# Minibinder design against a Mangrovimonas MCBG-like protein

The target was an MCBG-like protein from Mangrovimonas, possibly a single domain of it.

Target sequence: MSLSIDDRIFKSENFVSTPLQKGEYDYCIFDNCNFAEGDISNSSFMECEFINCNLSNVNMAHTSLKEITFKDCKLTGAQFHKCDPFLLSFKPNNCQLNFASFYNLNLKGIKFTDCNLQNCDFTQADLSKAVFHNCDLKNTQFGQTNLKDTDFRTSFNYTFNPEHNQLKGAKFSKDQVLGLLSHLRIKID

Starting binder, 63 residues: SRFARLAARAMSAVGYAPDEASKERLREALNRKLEELGGGEEALRRLLHTARSAEDLLELVER

This is the structural model for those sequences.
Amino acid sequence: MSLSIDDRIFKSENFVSTPLQKGEYDYCIFDNCNFAEGDISNSSFMECEFINCNLSNVNMAHTSLKEITFKDCKLTGAQFHKCDPFLLSFKPNNCQLNFASFYNLNLKGIKFTDCNLQNCDFTQADLSKAVFHNCDLKNTQFGQTNLKDTDFRTSFNYTFNPEHNQLKGAKFSKDQVLGLLSHLRIKID
Amino acid sequence: SRFARLAARAMSAVGYAPDEASKERLREALNRKLEELGGGEEALRRLLHTARSAEDLLELVER
Repeated sequence: MSLSIDDRIFKSENFVSTPLQKGEYDYCIFDNCNFAEGDISNSSFMECEFINCNLSNVNMAHTSLKEITFKDCKLTGAQFHKCDPFLLSFKPNNCQLNFASFYNLNLKGIKFTDCNLQNCDFTQADLSKAVFHNCDLKNTQFGQTNLKDTDFRTSFNYTFNPEHNQLKGAKFSKDQVLGLLSHLRIKID
Repeated sequence: SRFARLAARAMSAVGYAPDEASKERLREALNRKLEELGGGEEALRRLLHTARSAEDLLELVER
């Protein structure tokens, strides 16, 4: 029988030298906790909130994330592609996701809000109907990505090749859509 | 309610089944299990933490 913790608030805990105990966490709030370069692998989180946490480069191998909220978090280098893919769902708001990987994930309908998504990997992901609201997508990779009906209208700095992706119905703003031509290295005046 | 949100999460697993017959079987089994649980949140959470696939979930709910 594994550890099961419900409805607990972890406030200002340091889980780097004393890792979070492996277990099942339901309806927990992690407020201002430090997981940087630590370990949440093989744990299961359901309906949890991470608020103002540092999760940079955290080991999340086989981590289950079901209905998770990340708010004001540092998720630099987070390798979400190593999570358990079954029912994987999360909602990042105002997060630093630089260098994170979402390779080959089913992220249909996901919403990123006010996130730094520079240098991310979304290759082979399903992002159909996803929303990138006010996100910085500089140097982020989209390739063989399902972007059907994906909303980029408030996001910026994207520079991916449209011919390598499924784009039917995707929405772009006029001032940023030229990023889809940047791979051609043309000059636009 | 928490049970209602967990139930919706459980029903979303139907989309992970490999074909339409499997989807219908899982949907039916989940509906029966949810009625059986009668709002029993703890049991539903255990099912969702334990299952690693739609097939696992089907086996667990049919037990």

The site ran from an acidic patch on the target (Asp6, Asp7, Asp26, Glu47, Glu67) and the neighbouring Tyr27 and Met46 to a hydrophobic loop bearing Phe86 and Leu87. The binder faced it with helices 1 and 3. All structures and binding outcomes here were computed, and none came from an assay. Each step mutated the incumbent, the best design up to that point.

## Contacts of helices 1 and 3

Step 1 examined R45E/R52V. Binder Arg45 had formed salt bridges with target Asp6 and Asp26 and rested against Tyr27, while binder Arg52 grazed target Phe86. Predicted binding was greatly diminished. The complex could not be modelled reliably, plausibly because the new glutamate faced two aspartates.

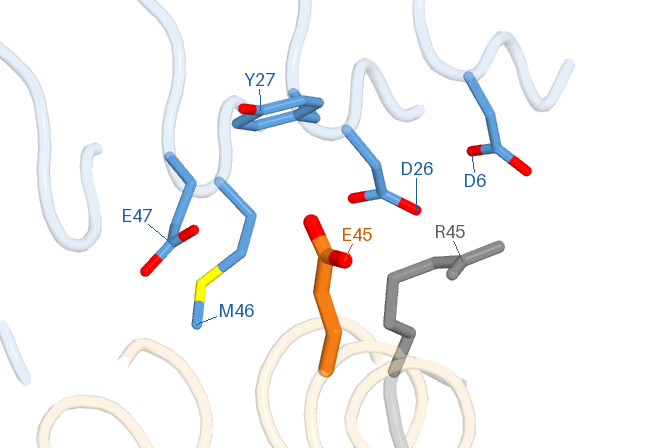
R45E near target Asp6, Asp26 and Tyr27, with the old side chain gray, the new one orange and target residues blue. Each close-up shows one of several predicted models, with close polar atoms joined by dashes; a bond that most other predictions lack is treated as absent in the text.

Step 2 made A13L/L48D. Binder Ala13 had sat against target Phe86 and Leu87, and binder Leu48 against target Met46. The variant was predicted to underperform the incumbent badly. No dependable pose emerged. Leucine may have crowded the loop, or aspartate may have been unsuited to a nonpolar contact.

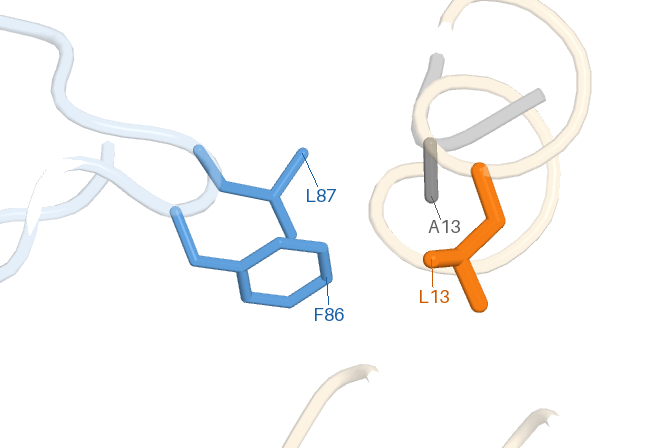
A13L beside target Phe86 and Leu87.

Step 3, R2L/L48V, changed binder Leu48 again, along with Arg2, which had paired with target Asp7 and lain against Tyr27. The pair probably impaired binding severely, by the prediction. Binder Leu2 only brushed target Tyr27. Binder Val48 still met target Met46 and made a backbone hydrogen bond to Lys66, but binder His49 lost its bond to target Asp26. The missing salt bridge or a shift in helix 3 could have been responsible.

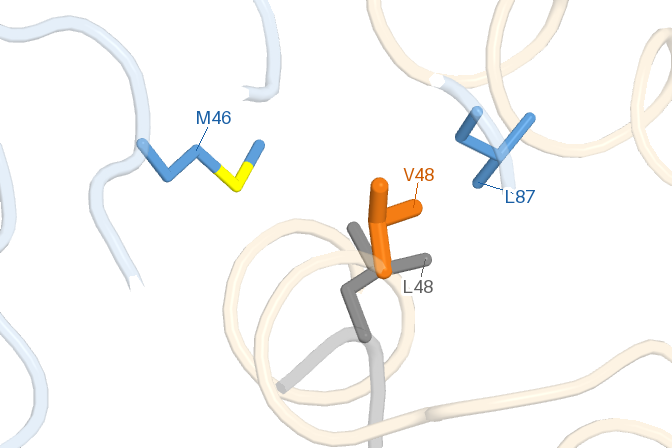
L48V beside target Met46 and Leu87.

Step 4 combined R5L/Y16Q/E41G/R45E. Besides Arg45, it replaced binder Arg5, paired with target Glu47, and binder Glu41, which skimmed target Tyr27. Binder Tyr16 had covered target Phe86 and Leu87 and hydrogen-bonded to the Leu87 backbone. The result was a large loss in predicted affinity. The pose was uncertain, and no single mutation could be blamed.

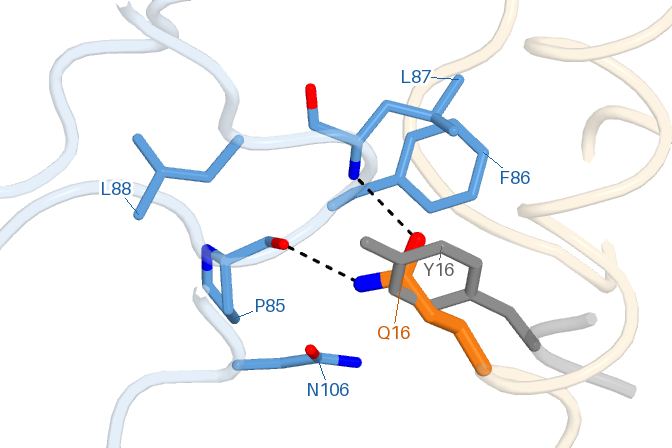
Y16Q at the target loop from Pro85 to Leu88.

Step 5 examined L6I/R45M, changing binder Leu6, which had touched target Met46, and the aspartate-binding Arg45. Modelled binding was sharply reduced. No reliable placement was found. Methionine could not replace the salt bridges, and the branched isoleucine may have fitted poorly.

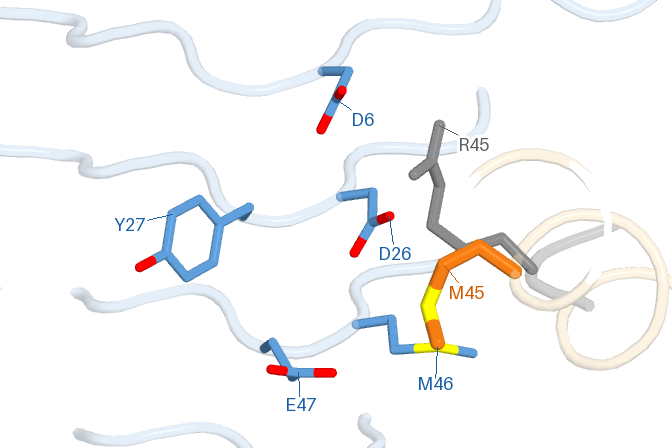
R45M near target Asp6, Asp26 and Tyr27.

## Helix 2 and the interface margins

Step 6 made L30I in helix 2, where binder Leu30 had no lasting target contact. With it in place, the binder was predicted to roughly match the incumbent, which was retained. Ile30 also stayed clear of the target. Some helix 1 contacts rearranged, with binder Arg2 trading target Asp7 for Glu47, apparently at little cost.

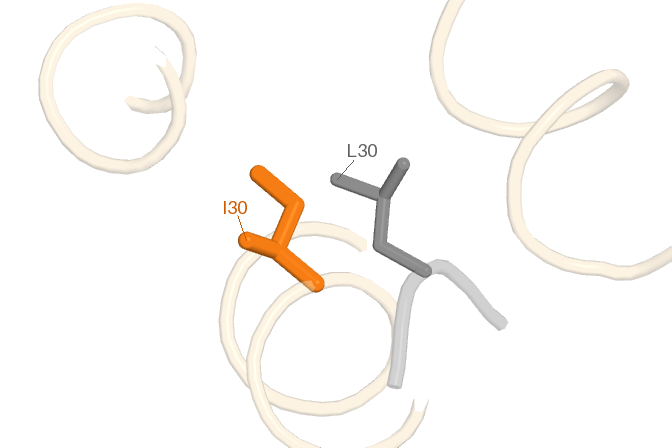
L30I, with no target residue close enough to draw.

Step 7, E42Q/R46K, changed two binder residues in helix 3 that had not steadily touched the target. It probably improved binding, according to the prediction, and became the incumbent. Binder Gln42 remained free, while binder Lys46 formed a salt bridge with target Glu24 and binder Leu57 reached target Phe86. Shedding a negative charge near an acidic surface may also have helped.

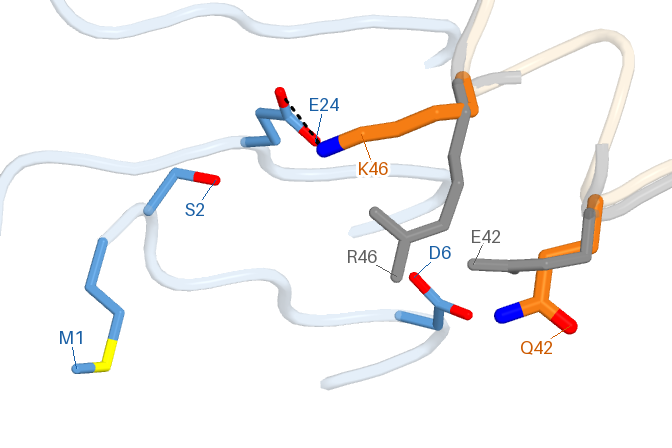
R46K and E42Q, with target Ser2, Asp6 and Glu24.

## Around target Asp26, Met46 and Glu47

Step 8 tested R9Q alone. Binder Arg9 had paired with target Glu67 and leaned on Leu87. The variant showed a gain in predicted affinity and was carried forward. Binder Gln9 lay against target Lys66 and Glu67, and the salt bridges of binder positions 9 and 46 both disappeared. The contacts did not explain the gain, though a neutral side chain may have sat more easily beside target Lys66.

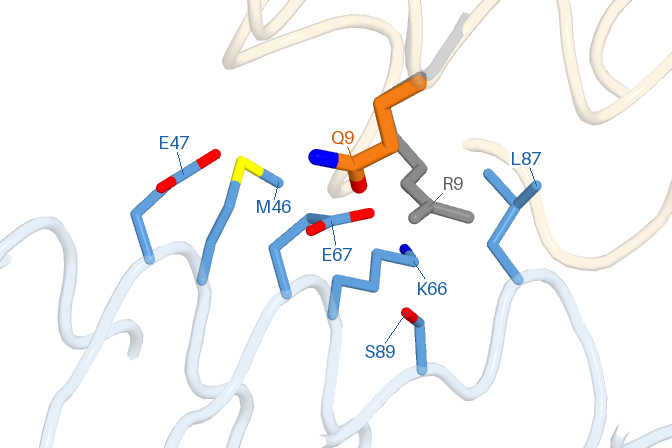
R9Q among target Lys66, Glu67 and Leu87.

Step 9 examined H49R/E59A. Binder His49 had hydrogen-bonded to target Asp26 and Ser44 while touching Glu24 and Met46, and binder Glu59 had no steady contact. Computed binding was much weakened. Binder Arg49 paired with target Glu24 and Asp26 and bonded to Ser4, but binder positions 48 and 49 both left target Met46. The compact histidine ring likely mattered more than extra salt bridges.

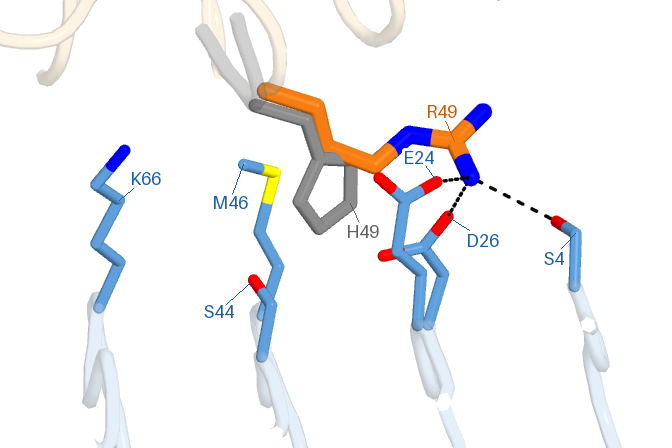
H49R among target Glu24, Asp26, Ser44 and Met46.

Step 10 combined L6R/Q9I/S22A/R45S. Binder Leu6 had touched target Met46, binder Gln9 target Lys66 and Glu67, and binder Arg45 the two target aspartates. Binder Ser22 had no steady partner. The variant was predicted to outperform the incumbent and replaced it.

Binder Arg6 paired with target Asp26 and Glu47 and hydrogen-bonded to Tyr27 and the Met46 backbone, while binder Ser45 made only glancing contact. Binder Ile9 settled against target Met46, Glu47 and Glu67. Binder Glu41 bonded to target Tyr27, and binder Lys46 regained target Glu24. Arg45 was thus dispensable in this setting, perhaps because the new polar and nonpolar contacts compensated.

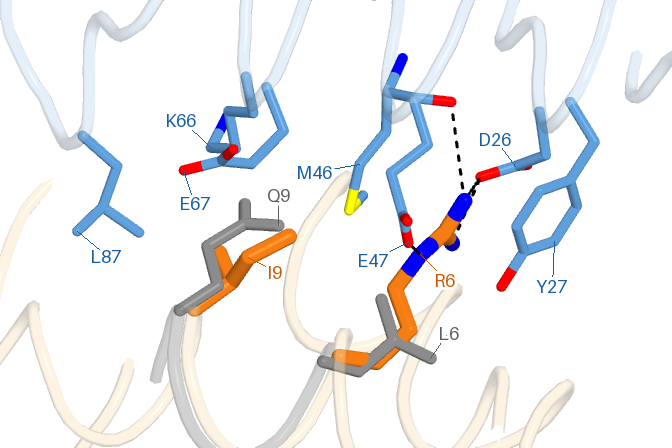
L6R and Q9I, with target Asp26, Met46, Glu47 and Glu67.

Step 11, R2F/L48F, replaced binder Arg2, the partner of target Asp7, and binder Leu48, which lay on target Met46. The prediction was that it probably impaired binding heavily. Binder Phe2 kept contact with target Tyr27 but could form no salt bridge, and binder Phe48 spread across target Met46 and Leu87. Binder Arg6 and Glu41 each lost a hydrogen bond, suggesting that the added bulk disturbed the fit.

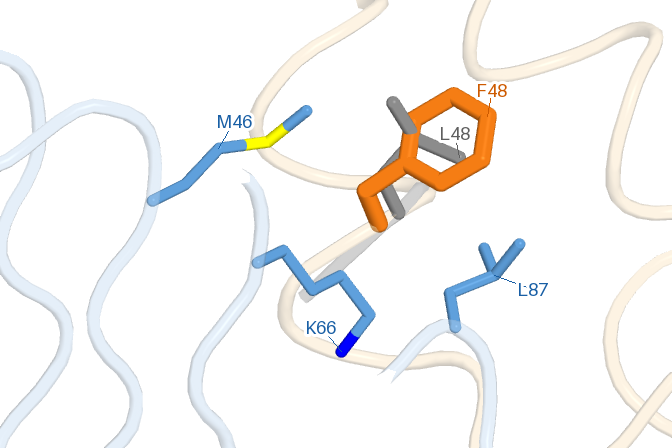
L48F beside target Met46, Lys66 and Leu87.

Step 12 made S1D/R6L/S12A/R52K. Binder Arg6 had held its network around target Asp26 and Glu47, and binder Arg52 by then paired with target Asp84. Binder Ser12 grazed target Leu87, and binder Ser1 was free. Predicted affinity was essentially unchanged, and the incumbent stayed. Binder Leu6 touched only target Met46, and binder Lys52 lost the salt bridge. Binder Arg2 switched to target Asp6 and binder Ser45 bonded to target Asp26, which may have offset the losses. Either way, Arg6 alone was unlikely to account for step 10.

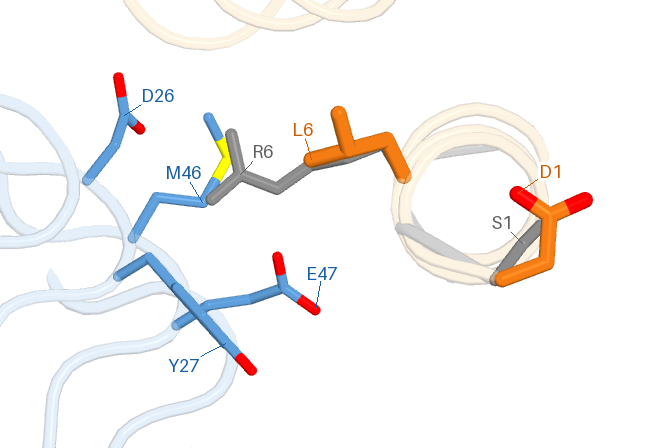
R6L and S1D, with target Asp26, Tyr27, Met46 and Glu47.

Step 13 examined R5Y, at the binder arginine paired with target Glu47. Predicted binding was diminished. Binder Tyr5 scarcely reached that glutamate, and binder Arg6 and Glu41 lost hydrogen bonds. As the only mutation, it suggested that the salt bridge helped seat helix 1.

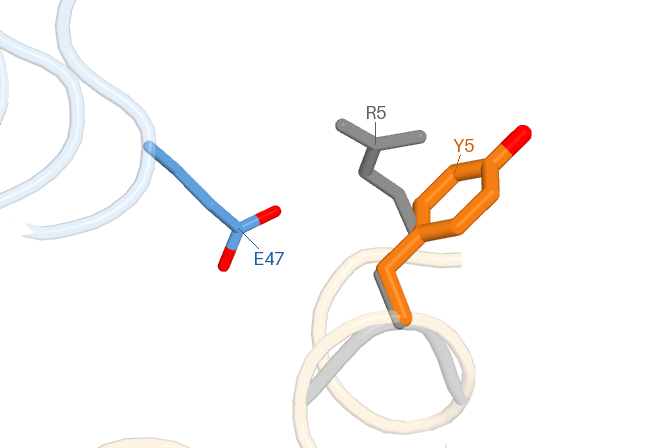
R5Y beside target Glu47.

## The Phe86–Leu87 loop and the acidic patch

Step 14 combined R5Y/Y16W/K46D/S53I. Binder Arg5 and Lys46 had paired with target Glu47 and Glu24, respectively. Binder Tyr16 had covered the target loop, where binder Ser53 brushed Phe86. The variant was predicted to fall far short of the incumbent. It had no trustworthy pose. R5Y was already unfavourable, and an aspartate near target Glu24 or an oversized tryptophan may have added to the cost.

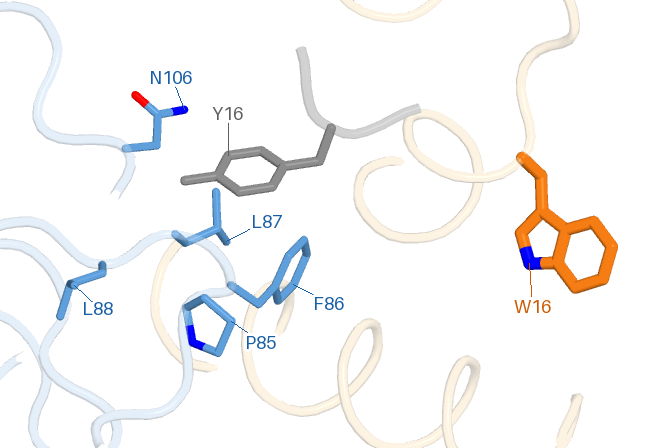
Y16W near target Phe86 and Leu87, with the variant laid onto the earlier design's pose.

Step 15, R2E/Y16H, changed binder Arg2, paired with target Asp7, and binder Tyr16, bonded to the target Leu87 backbone. It probably impaired binding greatly, by the prediction. Binder Glu2 sat close to the like charge of target Asp6. Binder His16 still touched target Phe86 and Leu87 but lacked the hydrogen bond, and binder Arg6 lost target Tyr27. Repulsion and the shorter ring may both have contributed.

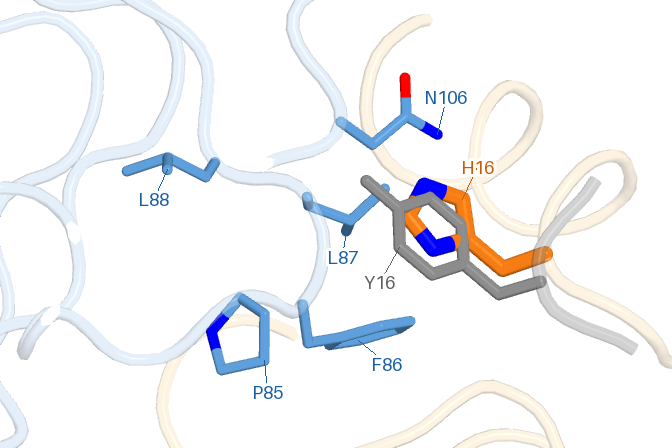
Y16H beside target Phe86 and Leu87.

## The whole interface

The best design came from step 10 and carried L6R/R9I/S22A/E42Q/R45S/R46K. It was predicted to bind far better than the start, with a confidently modelled interface.

Final binder: SRFARRAAIAMSAVGYAPDEAAKERLREALNRKLEELGGGEQALSKLLHTARSAEDLLELVER

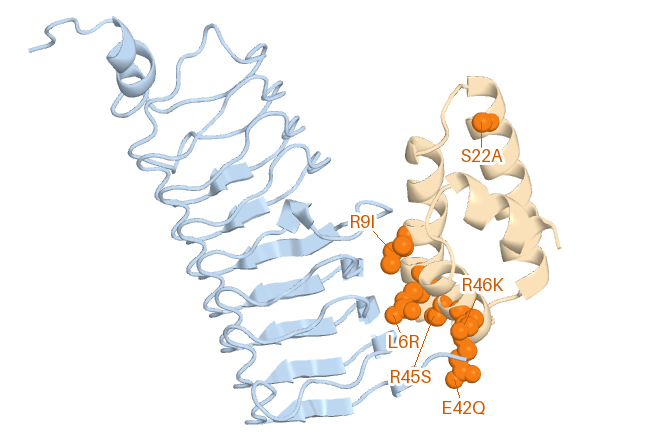
The final complex, with the target pale blue, the binder pale orange and side chains that differ from the start as orange spheres.

The predictions favoured positive binder residues facing the target's acids: Arg2 at Asp7, Arg5 at Glu47 and, less decisively, Lys46 at Glu24. Target Asp26 took an arginine from binder position 6 or 45, although one variant did comparably well with neither. Binder position 9 did better uncharged, as glutamine or isoleucine.

Shape appeared to matter around target Met46, where binder Leu48 and the hydrogen-bonding His49 were preferred. The target's Phe86–Leu87 loop was best served by a small residue at binder position 13 and by Tyr16, with its ring and backbone-bonding hydroxyl. These preferences came from combined mutations and remained tentative. The predictions argued against acids at binder positions 2, 45, 46 and 48, against resizing Leu48 or Tyr16, and against trading a close fit for more salt bridges.